# Editing a nanobody against a bacterial HIT domain protein

The surface covered by this nanobody is made mostly of loops, with a pair of histidines on a nearby strand and a short helix at either side. It belongs to a bacterial HIT domain-containing protein.

Target sequence: MSTLIHQRVEMARAGENPSVVCRLPSGWAVLGDTQVTPGYTILLSDPVVLDLNALSLEERVVYLRDMSIIGDALLEVTGAMLINYETLGNSERALHTHIVPRYADEPDEQRRGPIWMSDTSKTPKFDLERDRELMDRIAQAIQKRLNSLETHS

Starting nanobody: QVQLVESGGGLVQAGGSLRLSCAASRRISDFFAMAWFRQAPGKEREFVAKILLSFNASTYGDSVKGRFTISRDNAEYLVYLQMDSLKPEDTAVYYCAAQESELGPGNSDDYDYWGQGTQVTVSS

Backbone model:
């Protein structure tokens, strides 16, 4: 069965996905289609599997590590207060994790719940020209952390 | 292909109530979200309400909070908008929209599927 995740990963492999931030051992970091908060990023599993539990324990540890590395990078390059990690899949049945920066200056009603419960109708779409500098900074912060792992192994 | 068809629009006096329906050609549980938007002549399209179908959780625009309720039918093919305490400012064409995937766009211009709209007119 082909999902939007399969399509996005195939495009990423082909160098044709403009939202790709960078590759990680477990998949691809991409900016979200609508920047619901600045820096909203998605980890797309590659190879594409059904969910987190379809990964072997060893693969799952790498995925979860990569997920947290993206979160650390976002904290470094944005002004986010914390990161929400949301591994869902109820609608899109392939493994992916929403990595959502959350900001201290969000309105109280928005701040206290999942971002999806807010009115996102006026937030900007991903725009490669506008978002390129941020994407580069996130990619550099991710790559630095991945290089650190290789140095200490 | 997905088709969305709104119904239930009409003319109503201020203070009255109206219930809109959006019929989907596919089970609505297959969507991440369904929403109602509205557009009055000469104005930009305005978010009214959405329901996150996997969570059965709802969010409302500030102008309708407390007066409107979005809900779904048990057969999983309809989404409703119950509109109470209607005001002349609620006069607009009301559109049903659906977002298929949590990866898709979430802003008003980027919902994947749209109905043709149903007119609601609130007289003073």
């Amino acid at each position: 069965m082909s999902t939007l995740i399969h399509q996005r990963v195939e495009m990423a492999r082909a160098g044709e996905n403009p939202s790709v931030v960078c590759r990680l051992p477990s998949g691809w970091a991409v900016l979200g289609d609508t920047q619901v908060t600045p820096g909203y990023t998605i980890l797309l599993s590659d190879p594409v599997v059904l969910d987190l539990n379809a990964l072997s324990l060893e693969e799952r540890v790498v995925y979860l590590r990569d997920m947290s590395i993206i979160g650390d990078a976002l904290l470094e390059v944005t002004g986010a207060m914390l990161i929400n990690y949301e591994t869902l899949g109820n609608s899109e049945r392939a493994l992916h994790t929403h990595i959502v920066p959350r900001y201290a200056d969000e309105p109280d009603e928005q701040r206290r719940g999942p971002i999806w419960m807010s009115d996102t109708s006026k937030t900007p779409k991903f725009d490669l020209e506008r978002d390129r500098e941020l994407m580069d900074r996130i990619a550099q912060a991710i790559q630095k952390r991945l290089n650190s792992l290789e140095t200490h192994s | 292909q997905v088709q969305l068809v709104e119904s239930g629009g009409g003319l109503v006096q201020a203070g009255g109530s109206l219930r809109l329906s959006c019929a989907a050609s596919r089970r609505i549980s297959d969507f991440f979200a369904m929403a109602w938007f509205r557009q009055a002549p000469g104005k930009e399209r305005e978010f009214v309400a959405k329901i996150l179908l996997s969570f059965n959780a709802s969010t409302y625009g500030d102008s309708v909070k407390g007066r409107f309720t979005i809900s779904r039918d048990n057969a999983e093919y309809l989404v409703y908008l119950q509109m109470d305490s209607l005001k002349p400012e609620d006069t607009a064409v009301y559109y049903c929209a659906a977002q298929e995937s949590e990866l898709g766009p979430g802003n008003s211009d980027d919902y994947d599927y749209w109905g043709q709209g149903t007119q609601v007119t609130v007289s003073s």

Residues are numbered sequentially along each chain, without an antibody numbering scheme. The nanobody's CDR3 loop reaches from target Leu4 and His96 across to Lys125, while CDR2 and the framework cover the target stretch from Trp116 to Ser121. All structures and outcomes here are computed predictions, not measurements. Each trial edits the running best and is compared with it.

## Trial 1

The edit is Ser108 to Glu, in CDR3, where the serine forms a backbone-to-backbone hydrogen bond with target Ser121.

The modelled interaction gets stronger, and this variant becomes the running best. Glutamate keeps the backbone bond and adds a salt bridge to target Lys122. The paired charges probably outweigh a lost packing contact between binder Asp110 and target Lys125.

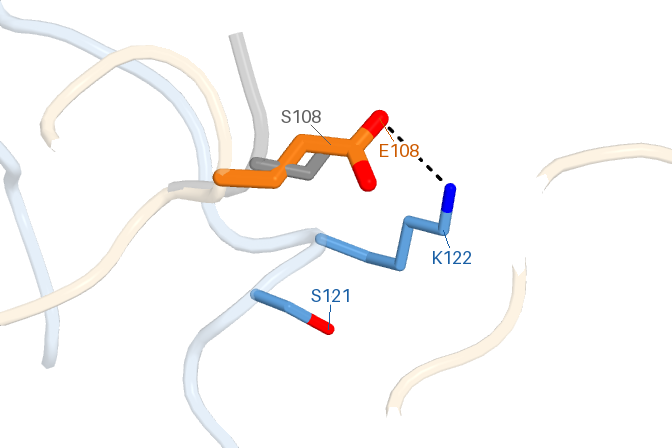
Ser108 to Glu beside target Ser121 and Lys122, with the old side chain gray, the new one orange and target residues blue. Throughout, dashed lines are the polar contacts of just the one model drawn; the discussion ignores those that don't recur across predictions.

## Trial 2

Next door, Asn107 is changed to Thr. The asparagine lies against target Thr34 and Lys125 and hydrogen-bonds to the backbone of Thr123.

The variant is far less likely to bind, by the model, and is dropped. It has no reliable placement on the target, so its contacts cannot be read. Threonine branches at the beta carbon, right beside the backbone, and may fit this part of the loop poorly.

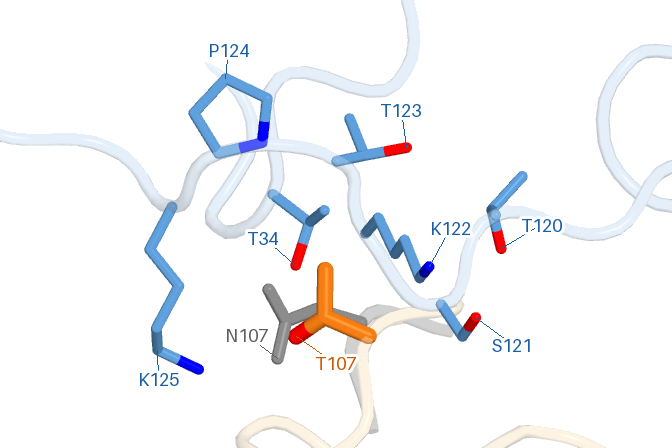
Asn107 to Thr, with target Thr34 and the stretch from Thr120 to Lys125.

## Trial 3

Two edits come together: Lys50 to Leu in CDR2 and Leu103 to Ile in CDR3. The lysine hydrogen-bonds to the backbone of target Trp116 and Ser118, and the leucine contacts target Leu4, Ile5, Glu92 and His96.

The pair scores below the running best and is not kept. Leu50, which has no side-chain donor, only grazes Trp116, while Ile103 retains just Leu4 and Ile5. Binder Glu102 also loses its hydrogen bond to target His96. Either edit could be responsible.

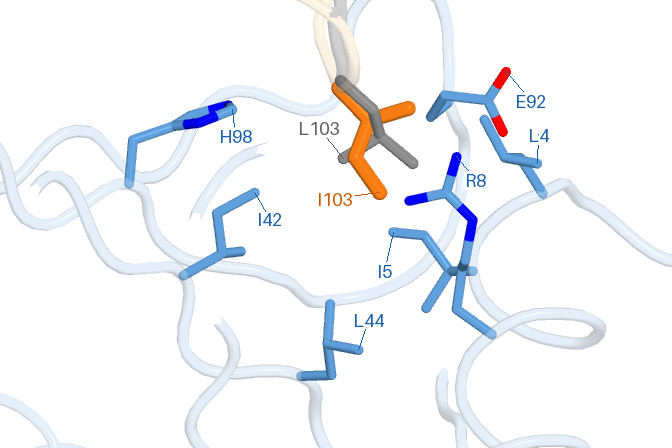
Leu103 to Ile, with target residues including Leu4, Ile5 and Glu92.

## Trial 4

This trial combines Phe32 to Leu in CDR1 with Thr59 to Glu in CDR2. The phenylalanine only brushes target Ser91. The threonine rests on target Met117 and Ser118 and hydrogen-bonds to the Met117 backbone.

The calculation strongly disfavors the pair, giving no dependable complex, and both edits are discarded. A glutamate near target Asp119 might be repelled, or Phe32 might support the nanobody's own loops. The trial cannot separate these possibilities.

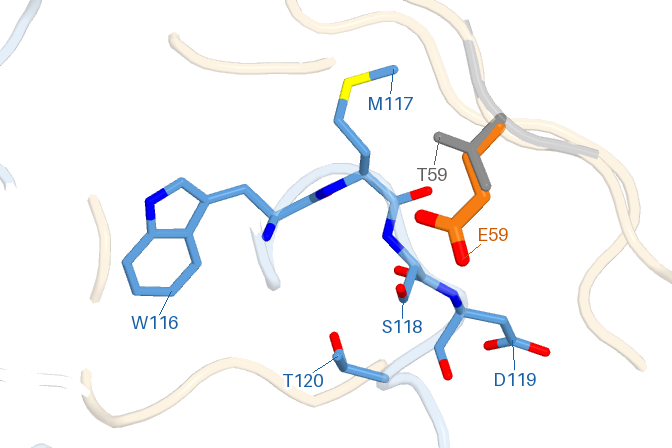
Thr59 to Glu, overlaid on the earlier design's pose, with target Trp116 through Thr120.

## Trial 5

Thr59 to Val replaces the hydroxyl that bonds to the backbone of target Met117 with a methyl group.

The variant scores about level with the running best, so threonine stays. Valine gives up the hydrogen bond but still sits against target Met117 and Ser118. A compact shape seems to matter more here than the hydroxyl.

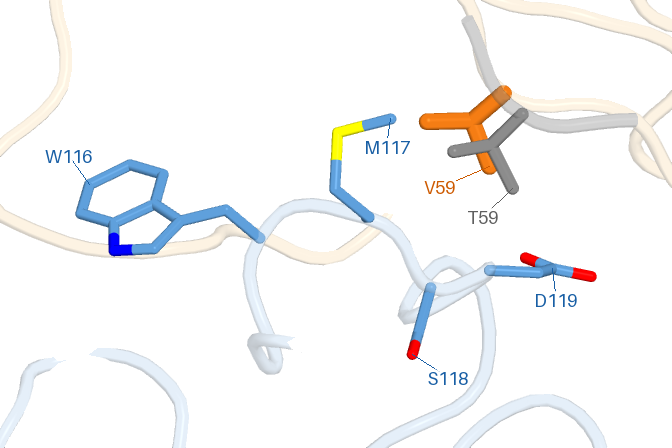
Thr59 to Val, next to target Trp116, Met117, Ser118 and Asp119.

## Trial 6

Leu103 to Thr puts a smaller, polar residue where leucine meets target Leu4, Ile5, Glu92 and His96.

The modelled interaction gets weaker, and the edit is set aside. Of those partners, threonine keeps only Leu4, though it picks up target Arg8. A new backbone hydrogen bond from binder Asn107 to target Thr34 apparently cannot make up for the reduced hydrophobic packing.

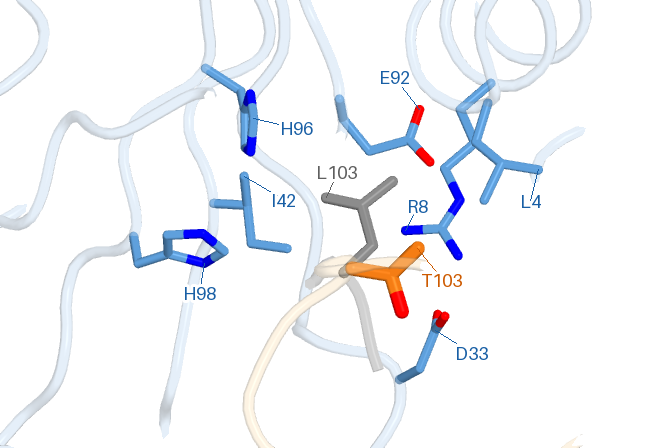
Leu103 to Thr, with target residues including Leu4, Arg8, Glu92 and His96.

## Trial 7

In CDR3, Pro105 is changed to Met. The proline leans on target Trp116, and its backbone hydrogen-bonds to target Thr120.

By the model, this variant is more likely to bind, and it becomes the running best. Methionine keeps both contacts and extends to target Thr34, Val36 and Tyr40. Its long, flexible side chain probably fills a largely hydrophobic pocket that the proline ring cannot reach.

Other residues adjust as well. Binder Glu102 gains hydrogen bonds to target Ser91, and binder Phe55 shifts from target Leu88 to Trp116. Binder Leu103 loses touch with target His96, and binder Gly106 loses its bond to target Thr120.

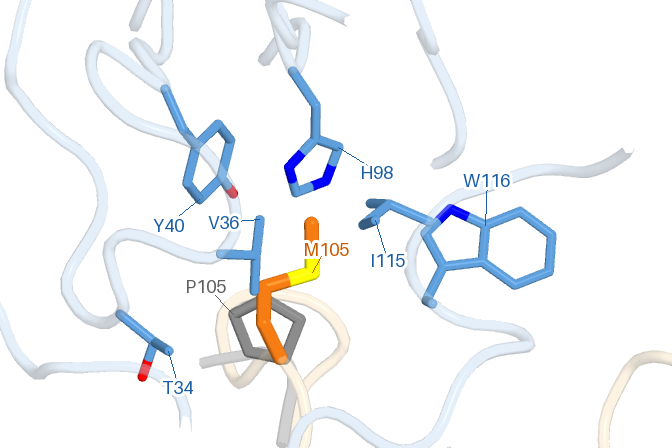
Pro105 to Met, among target Thr34, Val36, Tyr40, His98, Ile115 and Trp116.

## Trial 8

Both edits fall in CDR2: Lys50 to Arg and Leu52 to Gln. Lysine bonds to the backbone of target Trp116 and Ser118, and leucine lies against Trp116.

This variant scores far below the running best and is abandoned. Gln52 still contacts Trp116, but Arg50 makes neither backbone bond. Positive charge alone evidently does not reproduce the lysine's geometry, although a polar glutamine against the tryptophan may share the blame.

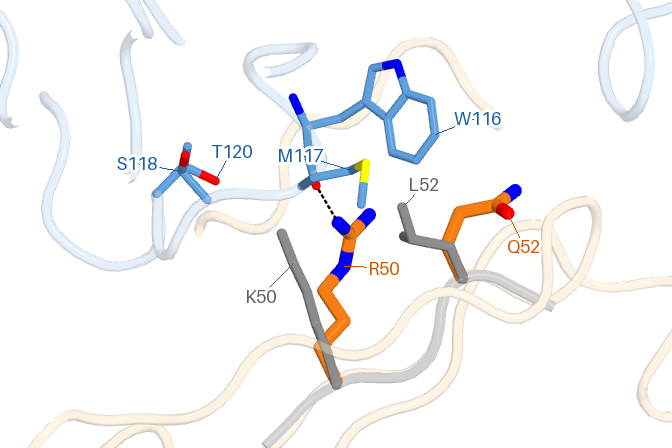
Lys50 to Arg and Leu52 to Gln, with target Trp116, Met117, Ser118 and Thr120.

## Trial 9

Asn107 to His replaces the amide that touches target Thr34 and Lys125 and bonds to the Thr123 backbone.

The calculation shows no clear preference, and asparagine is retained. Histidine lacks the Thr123 bond and instead lies along target Ser121, Lys122 and Lys125. That bond therefore looks replaceable, which suggests that threonine's difficulty in trial 2 comes from its shape.

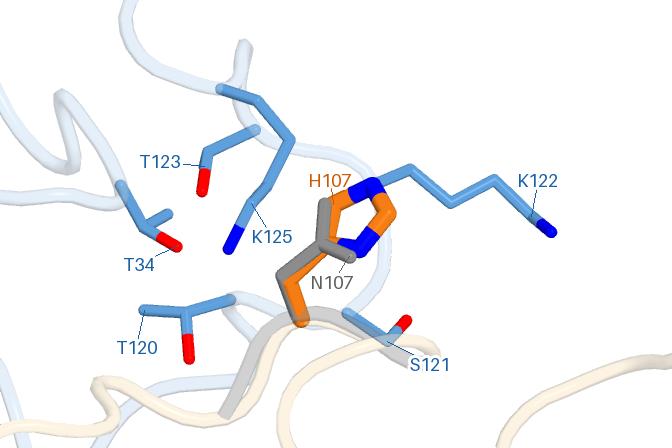
Asn107 to His, with target residues including Ser121, Lys122, Thr123 and Lys125.

## Trial 10

Glu102 to Thr is paired with Asn107 to Tyr. The glutamate hydrogen-bonds to the target backbone from Gly89 to Glu92 and to the side chains of Ser91 and His96. The asparagine contacts target Thr34, Thr123 and Lys125.

The pair is heavily disfavored by the calculation, which cannot settle on a binding mode, and neither edit is kept. Threonine is probably too short to stand in for a carboxylate cradled by a loop, but the bulky tyrosine could also interfere.

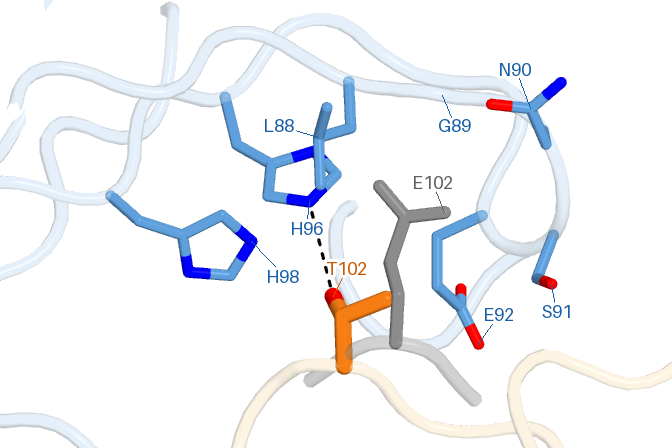
Glu102 to Thr, with target Leu88 through Glu92, His96 and His98.

## Trial 11

Phe55 to Arg changes a CDR2 residue whose ring currently rests against target Trp116.

The result is less likely to bind, by the model, so phenylalanine remains. Arginine leaves Trp116 and makes only glancing contact with target Leu88. This nonpolar patch probably suits an aromatic ring better than a charged group that is costly to strip of water.

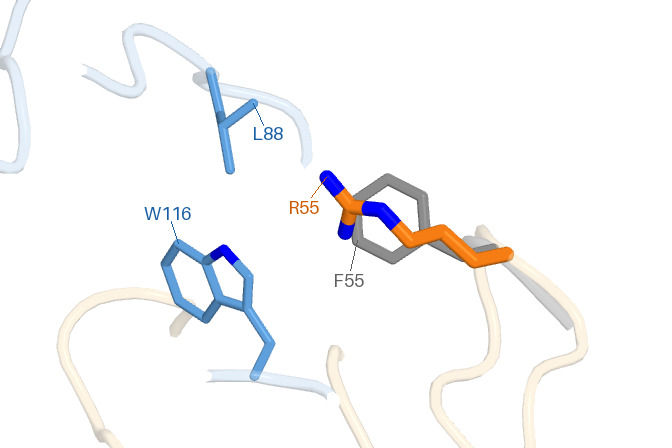
Phe55 to Arg, near target Leu88 and Trp116.

## Trial 12

Glu100 to Gln removes a negative charge from a CDR3 residue that scarcely reaches target Ser91.

The modelled interaction is essentially unchanged, and the edit is not adopted. Glutamine is just as peripheral, and a new contact between binder Met105 and target Ile115 brings no clear gain. Neutralizing this position seems to accomplish little by itself.

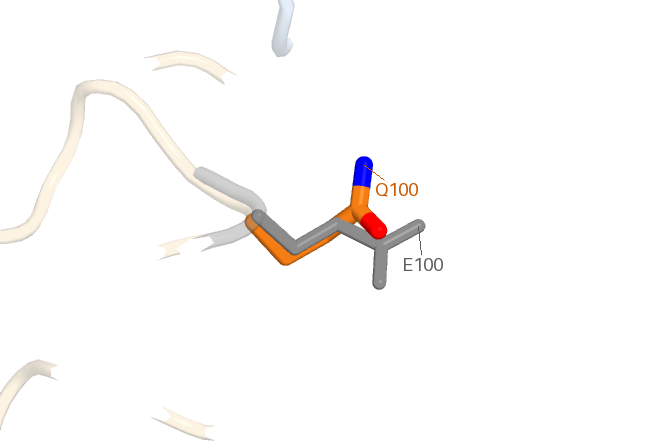
Glu100 to Gln, with no target residue close enough to be drawn.

## Trial 13

The edits are Glu102 to Lys and Gly106 to Ile. The glutamate holds its hydrogen-bond network with target Gly89 through Glu92 and His96, while the glycine lightly contacts target Thr120 and Ser121.

The variant scores far below the running best, has no trustworthy docked structure and is discarded. Lysine cannot accept hydrogen bonds as a carboxylate does, and isoleucine may crowd or strain the loop. As in trial 10, the second edit prevents assigning the loss to position 102 alone.

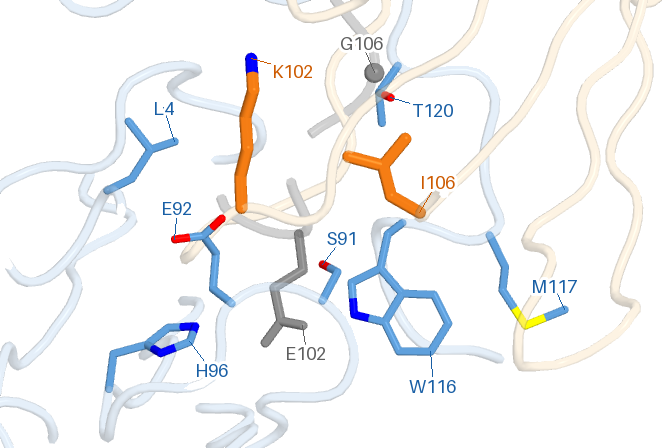
Glu102 to Lys and Gly106 to Ile, overlaid on the earlier design's pose, with target residues including Ser91, Glu92, His96 and Thr120.

## Trial 14

Leu103 to Val shortens the side chain that now contacts target Leu4, Ile5 and Glu92.

The calculation disfavors valine, and leucine stays. Val103 no longer reaches Ile5, and binder Ser101 and Glu102 each lose a contact with target Glu92. Since both threonine and valine fall short, the site seems to need leucine's reach and shape as well as its nonpolar character.

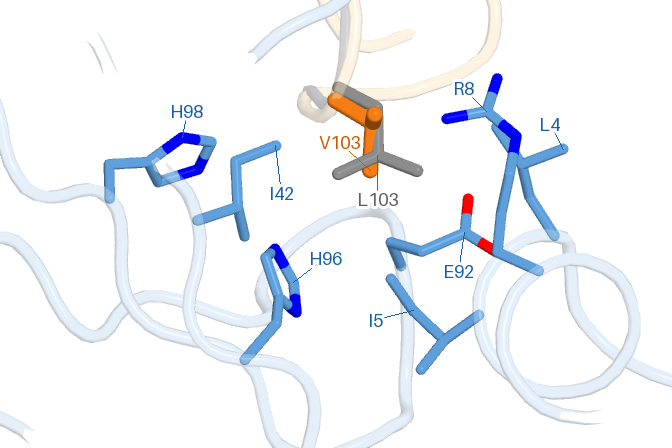
Leu103 to Val, with target residues including Leu4, Ile5, Ile42 and Glu92.

## Trial 15

Ser54 to Val in CDR2 accompanies Glu100 to Arg in CDR3. The serine sits against target Asn90, and the glutamate only skims target Ser91.

Together they score above the running best and are both carried forward. Val54 keeps the Asn90 contact, while Arg100 forms a salt bridge with target Glu92. That bridge is a plausible source of the gain, given that neutral glutamine changes little, but valine's contribution is not tested separately.

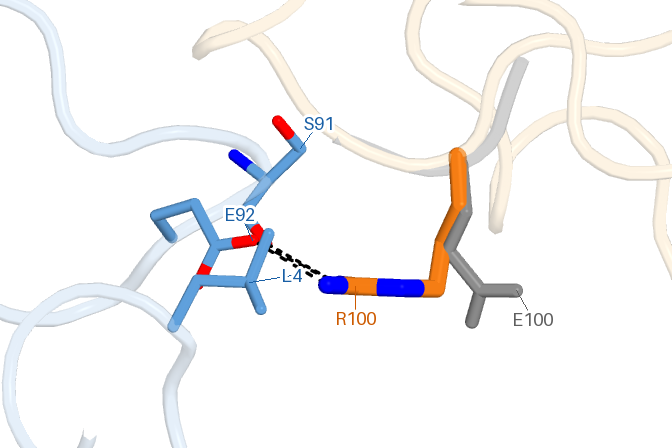
Glu100 to Arg, with target Leu4, Ser91 and Glu92.

## Trial 16

Asp109 to Glu lengthens an acidic CDR3 side chain that touches target Lys125.

By the model, binding is about as likely as before, and aspartate is kept. Glutamate makes the same contact, so the extra length appears to add nothing.

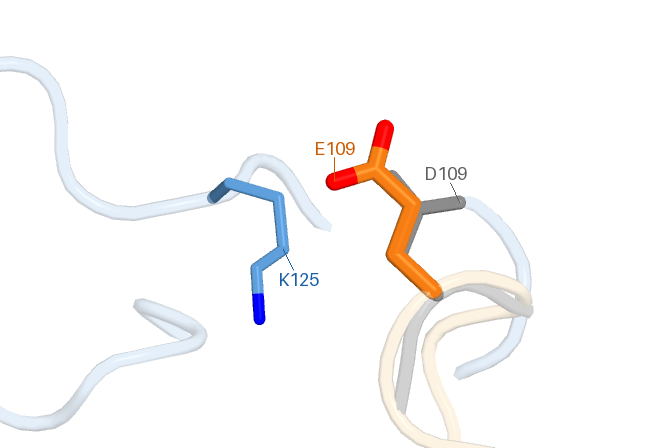
Asp109 to Glu, beside target Lys125.

## Trial 17

Asp109 to Met places an uncharged side chain at that same contact with target Lys125.

The calculation again finds little difference, and the running best stands. Methionine also lies against the lysine. Charge seems unimportant here, perhaps because binder Asp110 already supplies a salt bridge to Lys125.

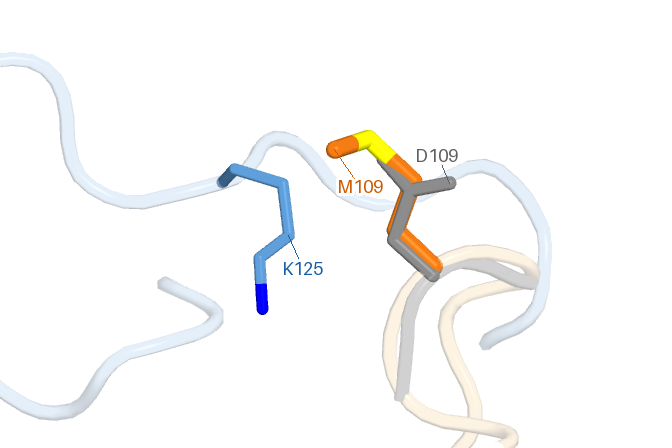
Asp109 to Met, beside target Lys125.

## The resulting design

The best design overall comes from trial 15 and carries Ser54 to Val, Glu100 to Arg, Pro105 to Met and Ser108 to Glu. It scores far above the starting nanobody, and its interface is predicted with confidence.

Final nanobody: QVQLVESGGGLVQAGGSLRLSCAASRRISDFFAMAWFRQAPGKEREFVAKILLVFNASTYGDSVKGRFTISRDNAEYLVYLQMDSLKPEDTAVYYCAAQRSELGMGNEDDYDYWGQGTQVTVSS

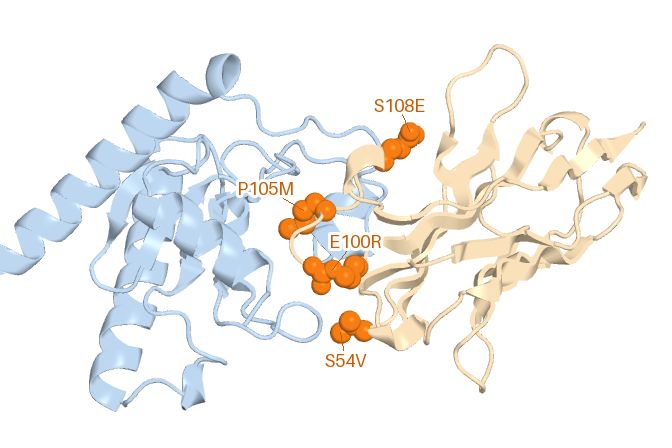
The final complex, with the target pale blue, the binder pale orange and side chains that differ from the start as orange spheres.

## What the target wants from a binder

The predictions favor nonpolar side chains with enough reach. Binder Met105 fills the pocket lined by target Val36, Tyr40 and Trp116, Leu103 covers target Leu4 and Ile5, and Phe55 serves the patch around target Leu88 and Trp116. Short, branched residues at 103 and arginine at 55 are disfavored.

They also favor keeping the polar groups that meet the target's backbone: binder Glu102 in the loop from Gly89 to Ser91, and binder Lys50 at Trp116 and Ser118. Every variant replacing either scores lower, although each also carries a second edit.

At the edges, the calculation favors complementary charges. Binder Arg100, introduced alongside Val54, pairs with target Glu92. Binder Glu108 initially pairs with target Lys122, but that bridge is absent from the final model, making it a less certain guide.

Binder position 109 tolerates acidic or nonpolar residues, and position 59 accepts compact threonine or valine. At position 107, the predictions favor asparagine or histidine and argue strongly against threonine.